Mutating an antibody against a DnaB-like helicase domain

The target is the DnaB-like helicase N-terminal domain-containing protein of Acinetobacter baumannii.

Target sequence: MNYLHSVPTEQGVLVSLLSLADGVDQYIQRLSRDYFSGKHQIIFDAIKAIHDRGEQIDFILVWDEIKKNPLNLHHIDEQYMLTLNAEAPTLISTLEQHIEKLHRLMVRRK

Starting antibody Fv, with heavy and light chains each numbered sequentially: VH: EVQLVQSGGGLVKPGGSLRLSCAASGITFNVIGSSWVRQAPGKGLEWVSVIYRFGITTYADSVKGRFTISRDNSKNTLYLQMNSLRAEDTAVYYCARRVYDEEIEKYREYWGQGTLVTVSS VL: DIQMTQSPSSLSASVGDRVTITCRASQSIGNYLNWYQQKPGKAPKLLIYAASNLQSGVPSRFSGSGSETEFTLTISSLHPDDFATYYCQQYSKNLRLTFGQGTKVEIK

In silico complex, binder last:
């Protein structure tokens, strides 16, 4: 457990990437797995993999992507993905500010 | 101001169908999830169904296969299609919506006024 | 499904009393628990989400605590407006929701 992470901010950013139709490219290119911790890195890697193939990012496809590597299932389960869908804030007008927060936390960890 | 206005209730015979509606006003479309909750006369609250922002739906076992939750975002309206109704479905049905208010950085939850459904011969 | 058991089923209290209501889950639900207040003839009102977070507009005399399987709603000093039925609700597993059976708080 690391006090230099904000779990709610990471959750909000990840869910917001799934909610964007246009413009998601600019955010995915700014982010890296180092912005996130633990199971959130696995989720981001899946989002990025789908995006890098030119496919449309969607919640179900992200879970399918995670499952392609069985080792991921030691760290994240479907229930967590469902809970994330149910509880994480959708960040539209404040997404930039939250990404900047994740960046500052990442820098402090180094 | 936020209002959820429900309609579509009433008396129906066993085996019949009804569609409940829940129209929202004053809410932006930043909805995390929308749900139906029922309360039989003199009884506690029972969750019926939920639809989440990415379209995932779940149902209580007692209604699965008979009830369908849906929404029409262009009309800002939530629906519950109830088929094969039974006497035990008699209840006041509430709709609820959960949103995230970015301005105050808090969740909000809004409820409709309730609609009575009576299933009786 | 996860069973939610509230205790007590009812209680009588006077204005100014401290009131404690408990909710026990049949399996661990982390902190994914809400508390609701319902008055006769009215829709439920969310008081507390994620076990301990006070909803906007809810008086600070309400508080929630607990995690995993055991949760508590406390009203530090009961007001006339607080006579109602209180429900806990879990939202932890398979996106399915379960309410407790309710706790009726009545005027002594």
């Amino acid at each position: 457990m690391n006090y230099l992470h904000s779990v709610p901010t990471e959750q909000g950013v990840l869910v917001s990437l799934l909610s964007l139709a246009d413009g998601v490219d600019q955010y995915i290119q700014r982010l890296s797995r180092d912005y996130f911790s633990g199971k959130h890195q696995i989720i981001f890697d899946a989002i990025k993999a789908i995006h890098d193939r030119g496919e449309q990012i969607d919640f179900i496809l992200v879970w399918d992507e995670i499952k392609k590597n069985p080792l991921n299932l030691h760290h994240i389960d479907e229930q967590y993905m469902l809970t994330l869908n149910a509880e994480a804030p959708t960040l539209i007008s404040t997404l930039e500010q939250h990404i900047e927060k994740l960046h500052r936390l990442m820098v402090r960890r180094k | 101001e936020v209002q959820l206005v429900q309609s579509g209730g009433g008396l129906v015979k066993p085996g019949g169908s009804l569609r409940l509606s829940c129209a929202a006003s004053g809410i932006t479309f930043n909805v995390i999830g929308s749900s139906w909750v029922r309360q039989a006369p003199g009884k506690g609250l029972e969750w019926v169904s939920v639809i989440y922002r990415f379209g995932i739906t779940t149902y209580a076992d007692s209604v699965k296969g008979r009830f369908t939750i849906s929404r029409d975002n262009s009309k800002n309206t939530l629906y519950l299609q109830m088929n094969s109704l039974r006497a035990e479905d008699t209840a006041v049905y509430y709709c609820a919506r959960r949103v995230y208010d970015e301005e105050i950085e808090k969740y909000r939850e809004y409820w409709g006024q309730g609609t009575l459904v009576t299933v009786s011969s | 499904d996860i069973q939610m058991t509230q205790s007590p089923s009812s209680l009588s209290a006077s204005v100014g009393d401290r009131v404690t209501i408990t909710c026990r889950a049949s399996q661990s639900i982390g902190n994914y628990l809400n508390w609701y207040q319902q008055k006769p003839g009215k829709a439920p009102k969310l008081l507390i989400y994620a076990a301990s977070n006070l909803q906007s507009g809810v008086p600070s005399r309400f508080s929630g605590s607990g995690s995993e399987t055991e949760f508590t709603l406390t009203i530090s000093s009961l007001h006339p407006d607080d006579f109602a039925t209180y429900y806990c609700q879990q939202y932890s597993k398979n996106l399915r929701l379960t309410f407790g059976q309710g706790t009726k708080v009545e005027i002594k």

All structures here, and all verdicts on whether binding rises, falls or holds, come from computation rather than measurement.

1. Heavy N30 in CDR-H1 grazes target T90, and light Y91 in CDR-L3 rests against target E87. What follows from N to G at heavy position 30 and Y to R at light position 91?

Result: The variant is a far better predicted binder and becomes the parent sequence. Light R91 forms a salt bridge with target E87, while heavy G30 only brushes target T90 and I92. Pairing a positive charge with the glutamate is the likeliest benefit, though neither mutation is tested alone.

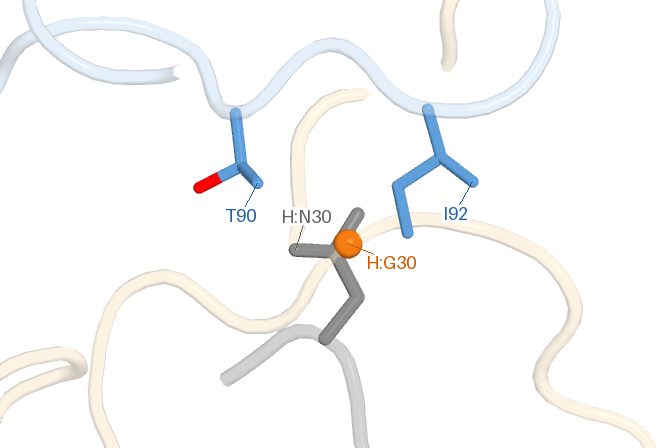
Heavy N30G beside target T90 and I92, with the old side chain gray, the new orange and target residues blue. Each close-up shows one of several predicted models, with close polar atoms joined by dashes; some don't hold up in repeat predictions, and the text doesn't count them.

2. Heavy F54 in CDR-H2 nestles among target V15, L18, S19, F59 and N85, and heavy Y107 in CDR-H3 hydrogen-bonds to the backbone of target E87. What about F to V at position 54 with Y to G at position 107?

Result: Predicted binding is far poorer, and the antibody cannot be placed reliably. Valine probably underfills the largely hydrophobic patch, and glycine has no hydroxyl for the hydrogen bond. Either loss could be responsible.

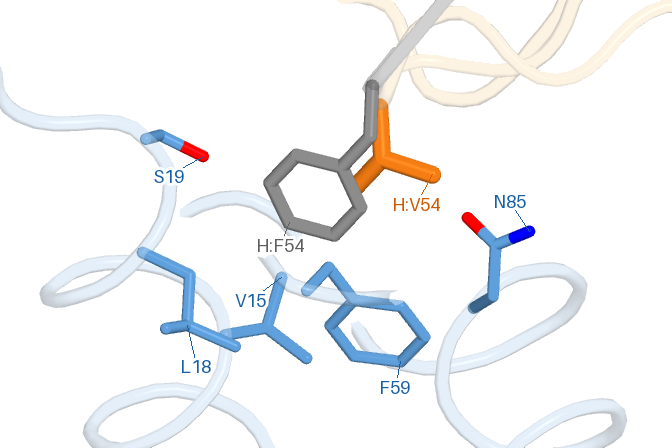
Heavy F54V on the parent's pose, with target V15, L18, S19, F59 and N85.

3. Heavy E102 in CDR-H3 lies along the target loop from L91 to T94, hydrogen-bonding to the backbone of I92, S93 and T94 and to the last two side chains. How does E to L at position 102 fare alongside F to I at heavy position 54, in the hydrophobic patch?

Result: This is a far poorer predicted binder, with no dependable pose. Leucine cannot accept the glutamate's hydrogen bonds, and isoleucine may fit the patch less well than a flat ring.

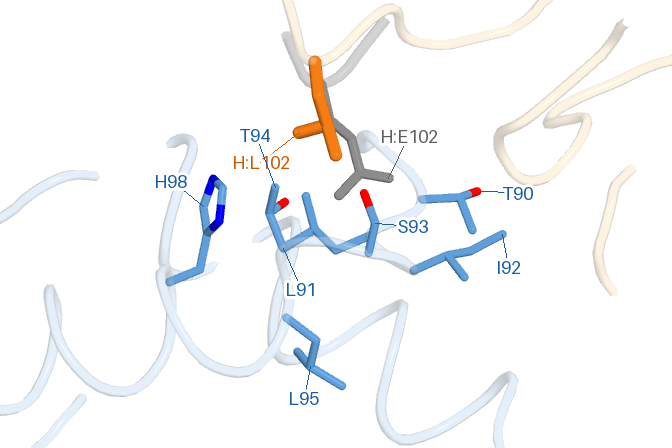
Heavy E102L on the parent's pose, with target T90 to L95 and H98.

4. Heavy G30 skims target T90 and I92, and light S92 in CDR-L3 touches target E87. What comes of G to N at heavy position 30 and S to D at light position 92?

Result: Predicted binding is about the same, so the parent sequence stays. Heavy N30 meets both loop residues and hydrogen-bonds to the backbone of target T90. Light D92 makes no lasting contact, and heavy R98 loses its salt bridge to target E87. Gains and losses may cancel.

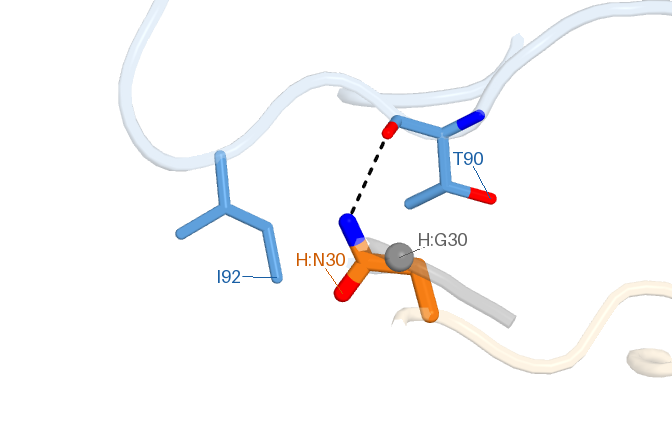
Heavy G30N with target T90 and I92.

5. Heavy Y100 in CDR-H3 leans on target P89, and heavy G30 is just within reach of the same loop. What do G to P at position 30 and Y to K at position 100 do?

Result: They give a far poorer predicted binder whose placement is uncertain. Aromatic rings stack well on proline, which lysine cannot imitate, and the new proline may also strain CDR-H1.

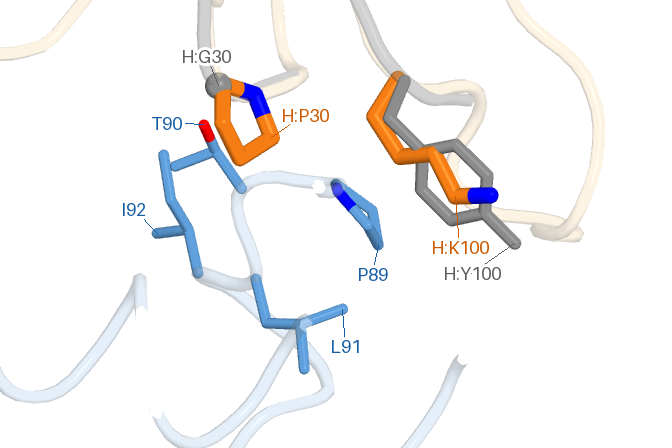
Heavy Y100K and G30P on the parent's pose, with target P89 to I92.

6. Heavy I56 in CDR-H2 lightly touches target N85, and heavy Y107 bonds to the backbone of target E87. What is the effect of I to K at position 56 with Y to D at position 107?

Result: The pair makes a far poorer predicted binder, and no trustworthy pose emerges. Aspartate is shorter than tyrosine and may be repelled by target E87, although the lysine could also contribute.

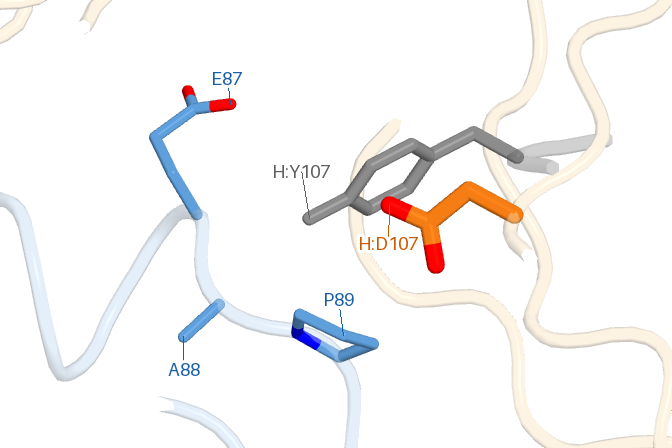
Heavy Y107D with target E87, A88 and P89.

7. With heavy I56 at the edge of target N85 and heavy Y100 against target P89, what happens on changing I to F at position 56 and Y to K at position 100?

Result: The variant is a far poorer predicted binder and lacks a settled pose. Sharing the lysine with round 5 points toward the lost tyrosine ring, but crowding by phenylalanine is not excluded.

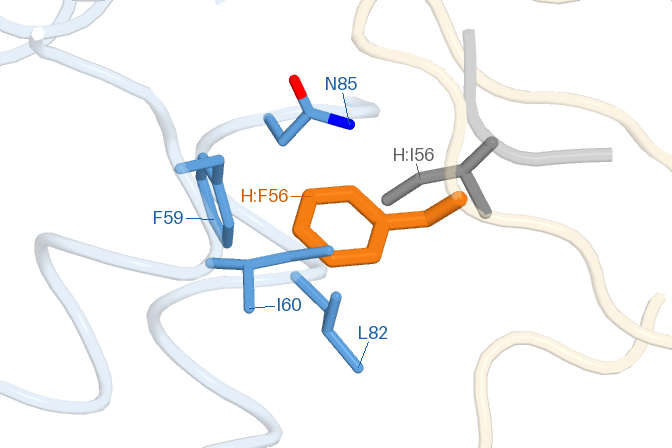
Heavy I56F with target F59, I60, L82 and N85.

8. Heavy G30 brushes target T90 and I92, while light S92 meets target E87. How does G to S at heavy position 30 combine with S to D at light position 92?

Result: A far poorer predicted binder results. Heavy S30 touches target T90, and light D92 has no stable partner. Heavy R53 loses contact with target V15, and heavy F54 with target S19. Round 4 tolerates the same aspartate, perhaps because asparagine compensates there, but the contacts do not fully explain the gap.

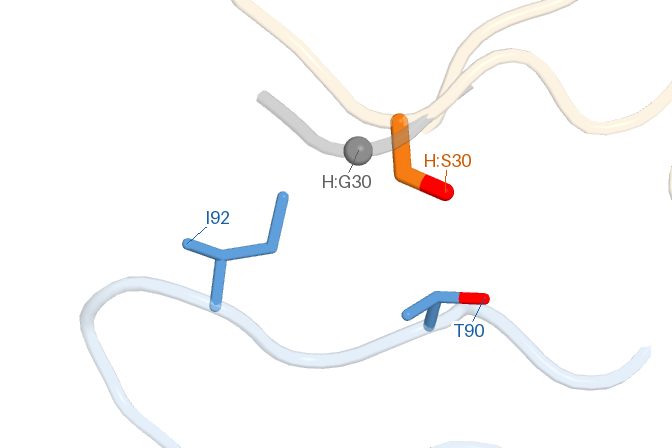
Heavy G30S with target T90 and I92.

9. In CDR-L3, light K93 grazes target Q79 and light L95 sits against target L82. What do K to R at position 93 and L to F at position 95 bring?

Result: The variant is a poorer predicted binder. Yet light R93 presses more closely on target Q79, and light F95 reaches target L82, N85 and A86. These added contacts do not explain the decline; the bulkier side chains may fit this helix awkwardly.

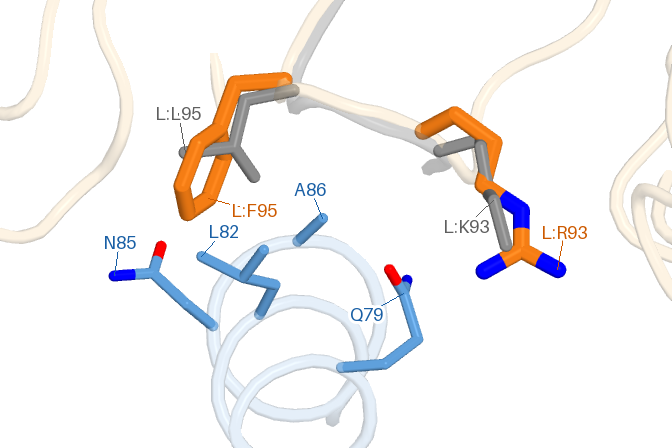
Light L95F and K93R with target Q79, L82, N85 and A86.

10. In CDR-H2, heavy Y52 covers target A86 and heavy F54 fills the patch around target V15 and F59. What about Y to S at position 52 with F to L at position 54?

Result: Predicted binding is far poorer, with no credible pose. Removing both rings probably leaves too little surface against the target helices, even though leucine is hydrophobic.

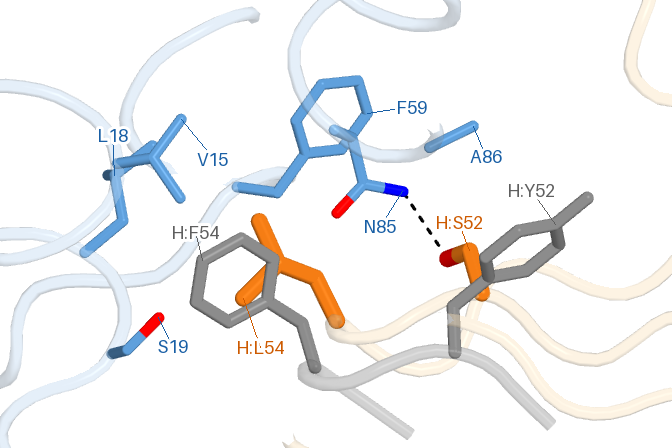
Heavy F54L and Y52S with target V15, L18, S19, F59, N85 and A86.

11. Heavy F29 in CDR-H1 just reaches target I92, and heavy Y100 lies on target P89. Where do F to L at position 29 and Y to K at position 100 lead?

Result: They yield a far poorer predicted binder that cannot be positioned with confidence. The lysine has now accompanied three different mutations with the same outcome, making it the likely cause.

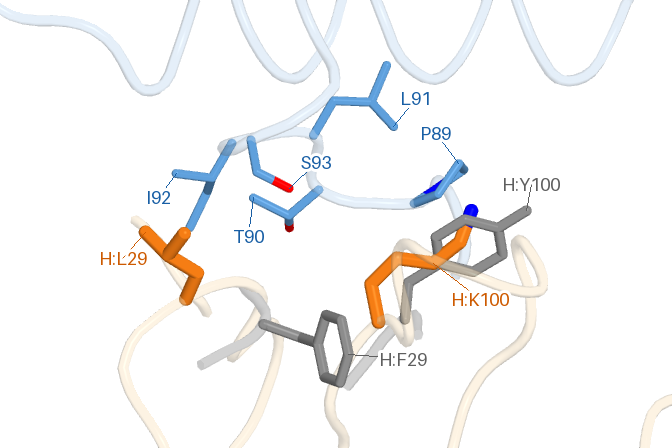
Heavy Y100K and F29L on the parent's pose, with target P89 to S93.

12. Heavy I56 skims target N85, and heavy R98 in CDR-H3 forms a salt bridge with target E87. What follows from I to L at position 56 and R to K at position 98?

Result: This is a better predicted binder, and both mutations enter the parent sequence. Heavy K98 keeps the salt bridge and adds a hydrogen bond to the backbone of target A86, while heavy L56 grazes target L82 and N85. Light R91 settles against target A86 and E87, and light L95 against A86, though heavy E102 loses its bond to the target S93 side chain. Lysine's smaller tip may let the chains close in, but leucine could share the credit.

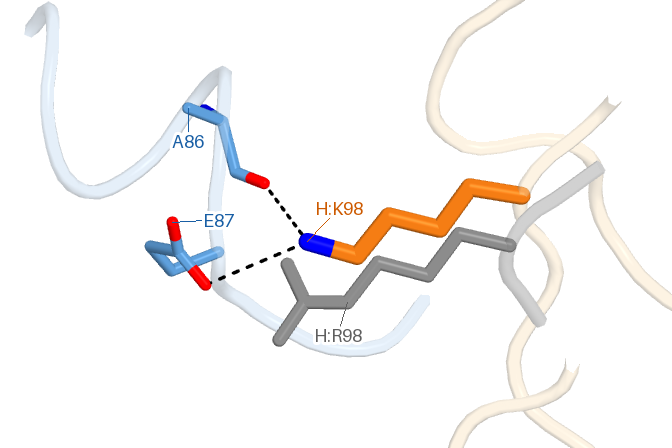
Heavy R98K with target A86 and E87.

13. In CDR-H1, heavy V31 brushes target T90, and heavy S34 has no persistent target contact. What do V to T at position 31 and S to M at position 34 do?

Result: The variant is a comparable predicted binder and is not kept. Threonine makes the same faint contact and methionine gains none, which probably explains the tolerance.

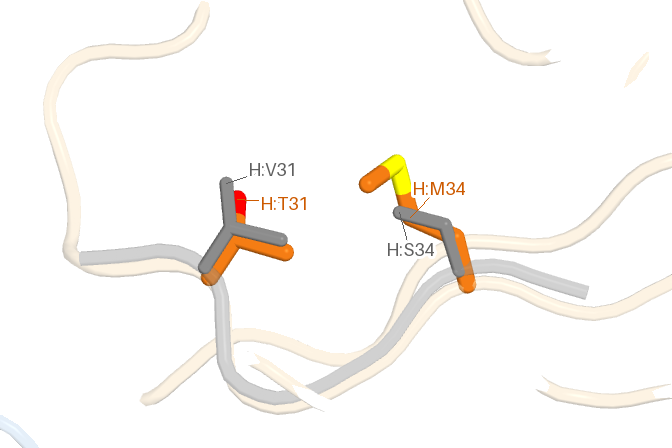
Heavy V31T and S34M, with no target residue near enough to draw.

14. Neither heavy I104 in CDR-H3 nor light I29 in CDR-L1 touches the target consistently. What comes of I to E at heavy position 104 and I to V at light position 29?

Result: Predicted binding holds about level, and the parent sequence stands. Neither new residue engages the target, so even an added charge seems harmless here.

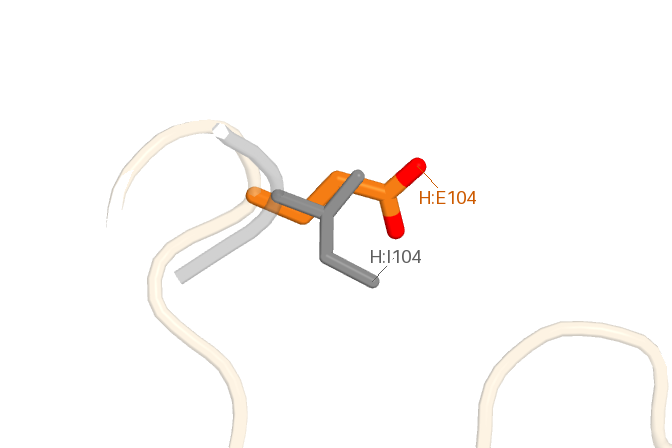
Heavy I104E, with no target residue near enough to draw.

15. Heavy V31 grazes target T90, while heavy T57 in CDR-H2 makes no regular contact. How does V to T at position 31 fare with T to I at position 57?

Result: Neither better nor poorer as a predicted binder, the variant is set aside. Contacts at both positions are unchanged, suggesting that they lie at the margins of the interface.

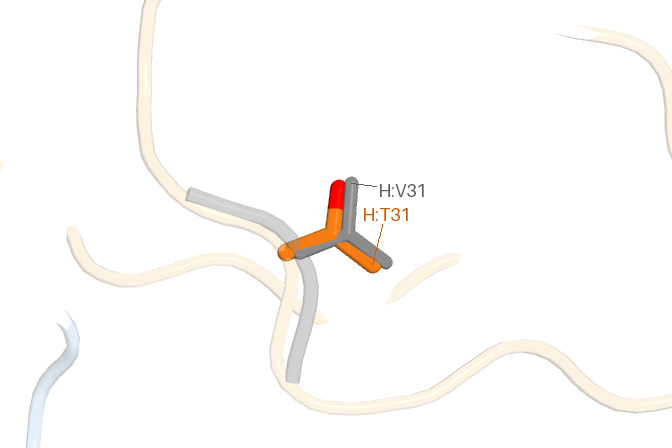
Heavy V31T, with no target residue near enough to draw.

16. Heavy F29 lightly touches target I92, and heavy G30 skims target T90 and I92. What is the effect of F to G at position 29 with G to N at position 30?

Result: The variant is an equivalent predicted binder, so the parent sequence remains. Heavy G29 leaves the target, while heavy N30 contacts T90 and I92 and bonds to the T90 backbone. Heavy E102 regains its bond to target S93. Restoring asparagine again costs nothing evident, which suggests that light R91 drives the gain in round 1.

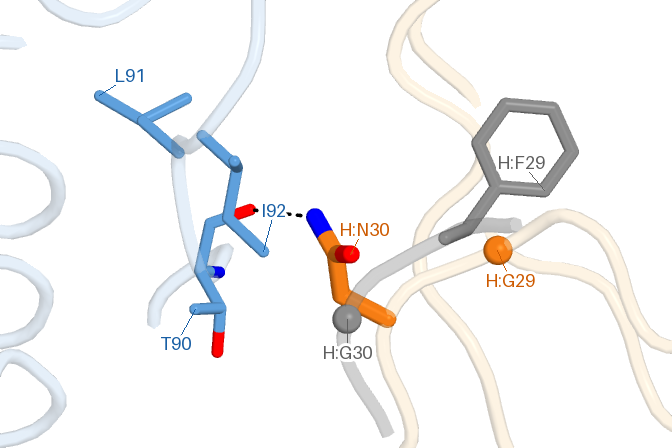
Heavy G30N and F29G with target T90, L91 and I92.

17. Heavy F54 occupies the hydrophobic patch, and heavy E102 hydrogen-bonds along target I92 to T94. What happens with F to A at position 54 and E to G at position 102?

Result: This is a far poorer predicted binder, without a reliable pose. The mutations strip away both the ring and the carboxylate, probably loosening two anchors at once.

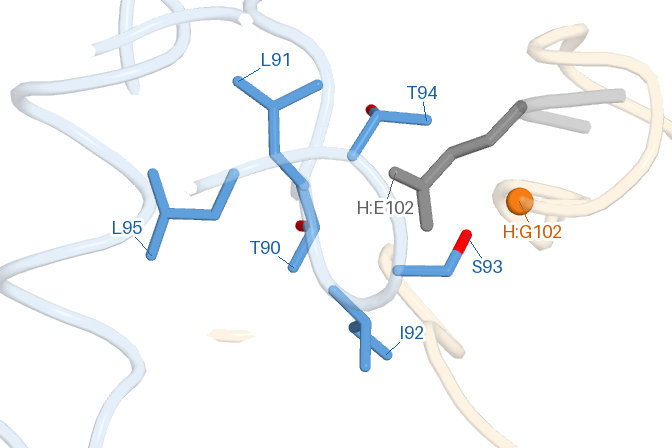
Heavy E102G on the parent's pose, with target T90 to L95.

The best design comes from round 12 and carries heavy G30, L56 and K98 with light R91. It is a far better predicted binder than the start, with a confidently modelled interface.

Final sequence: VH: EVQLVQSGGGLVKPGGSLRLSCAASGITFGVIGSSWVRQAPGKGLEWVSVIYRFGLTTYADSVKGRFTISRDNSKNTLYLQMNSLRAEDTAVYYCARKVYDEEIEKYREYWGQGTLVTVSS VL: DIQMTQSPSSLSASVGDRVTITCRASQSIGNYLNWYQQKPGKAPKLLIYAASNLQSGVPSRFSGSGSETEFTLTISSLHPDDFATYYCQQRSKNLRLTFGQGTKVEIK

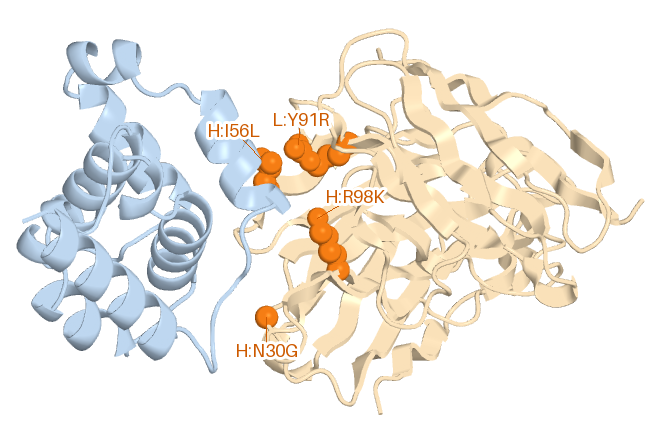
The final complex, with the target pale blue, the antibody pale orange and side chains that differ from the start as orange spheres.

The predictions favor positive side chains around target E87, supplied by light R91 and heavy K98, with heavy Y107 bonding to its backbone. They favor aromatic rings at heavy 54 for the patch around target V15, L18 and F59, at heavy 52 over target A86, and at heavy 100 against target P89. The target loop from I92 to T94 appears to want a hydrogen-bond acceptor such as heavy E102. Heavy R53, never mutated, bonds to target T90 and to the backbone of L84, N85 and A88.

The predictions argue against shrinking those rings, putting lysine at heavy 100, removing the carboxylate at heavy 102, or enlarging light 93 and 95 together. Acidic residues near target E87 look risky, while heavy 31, 34, 57 and 104 tolerate the changes tried. Since every round pairs two mutations, each single-position preference remains an inference.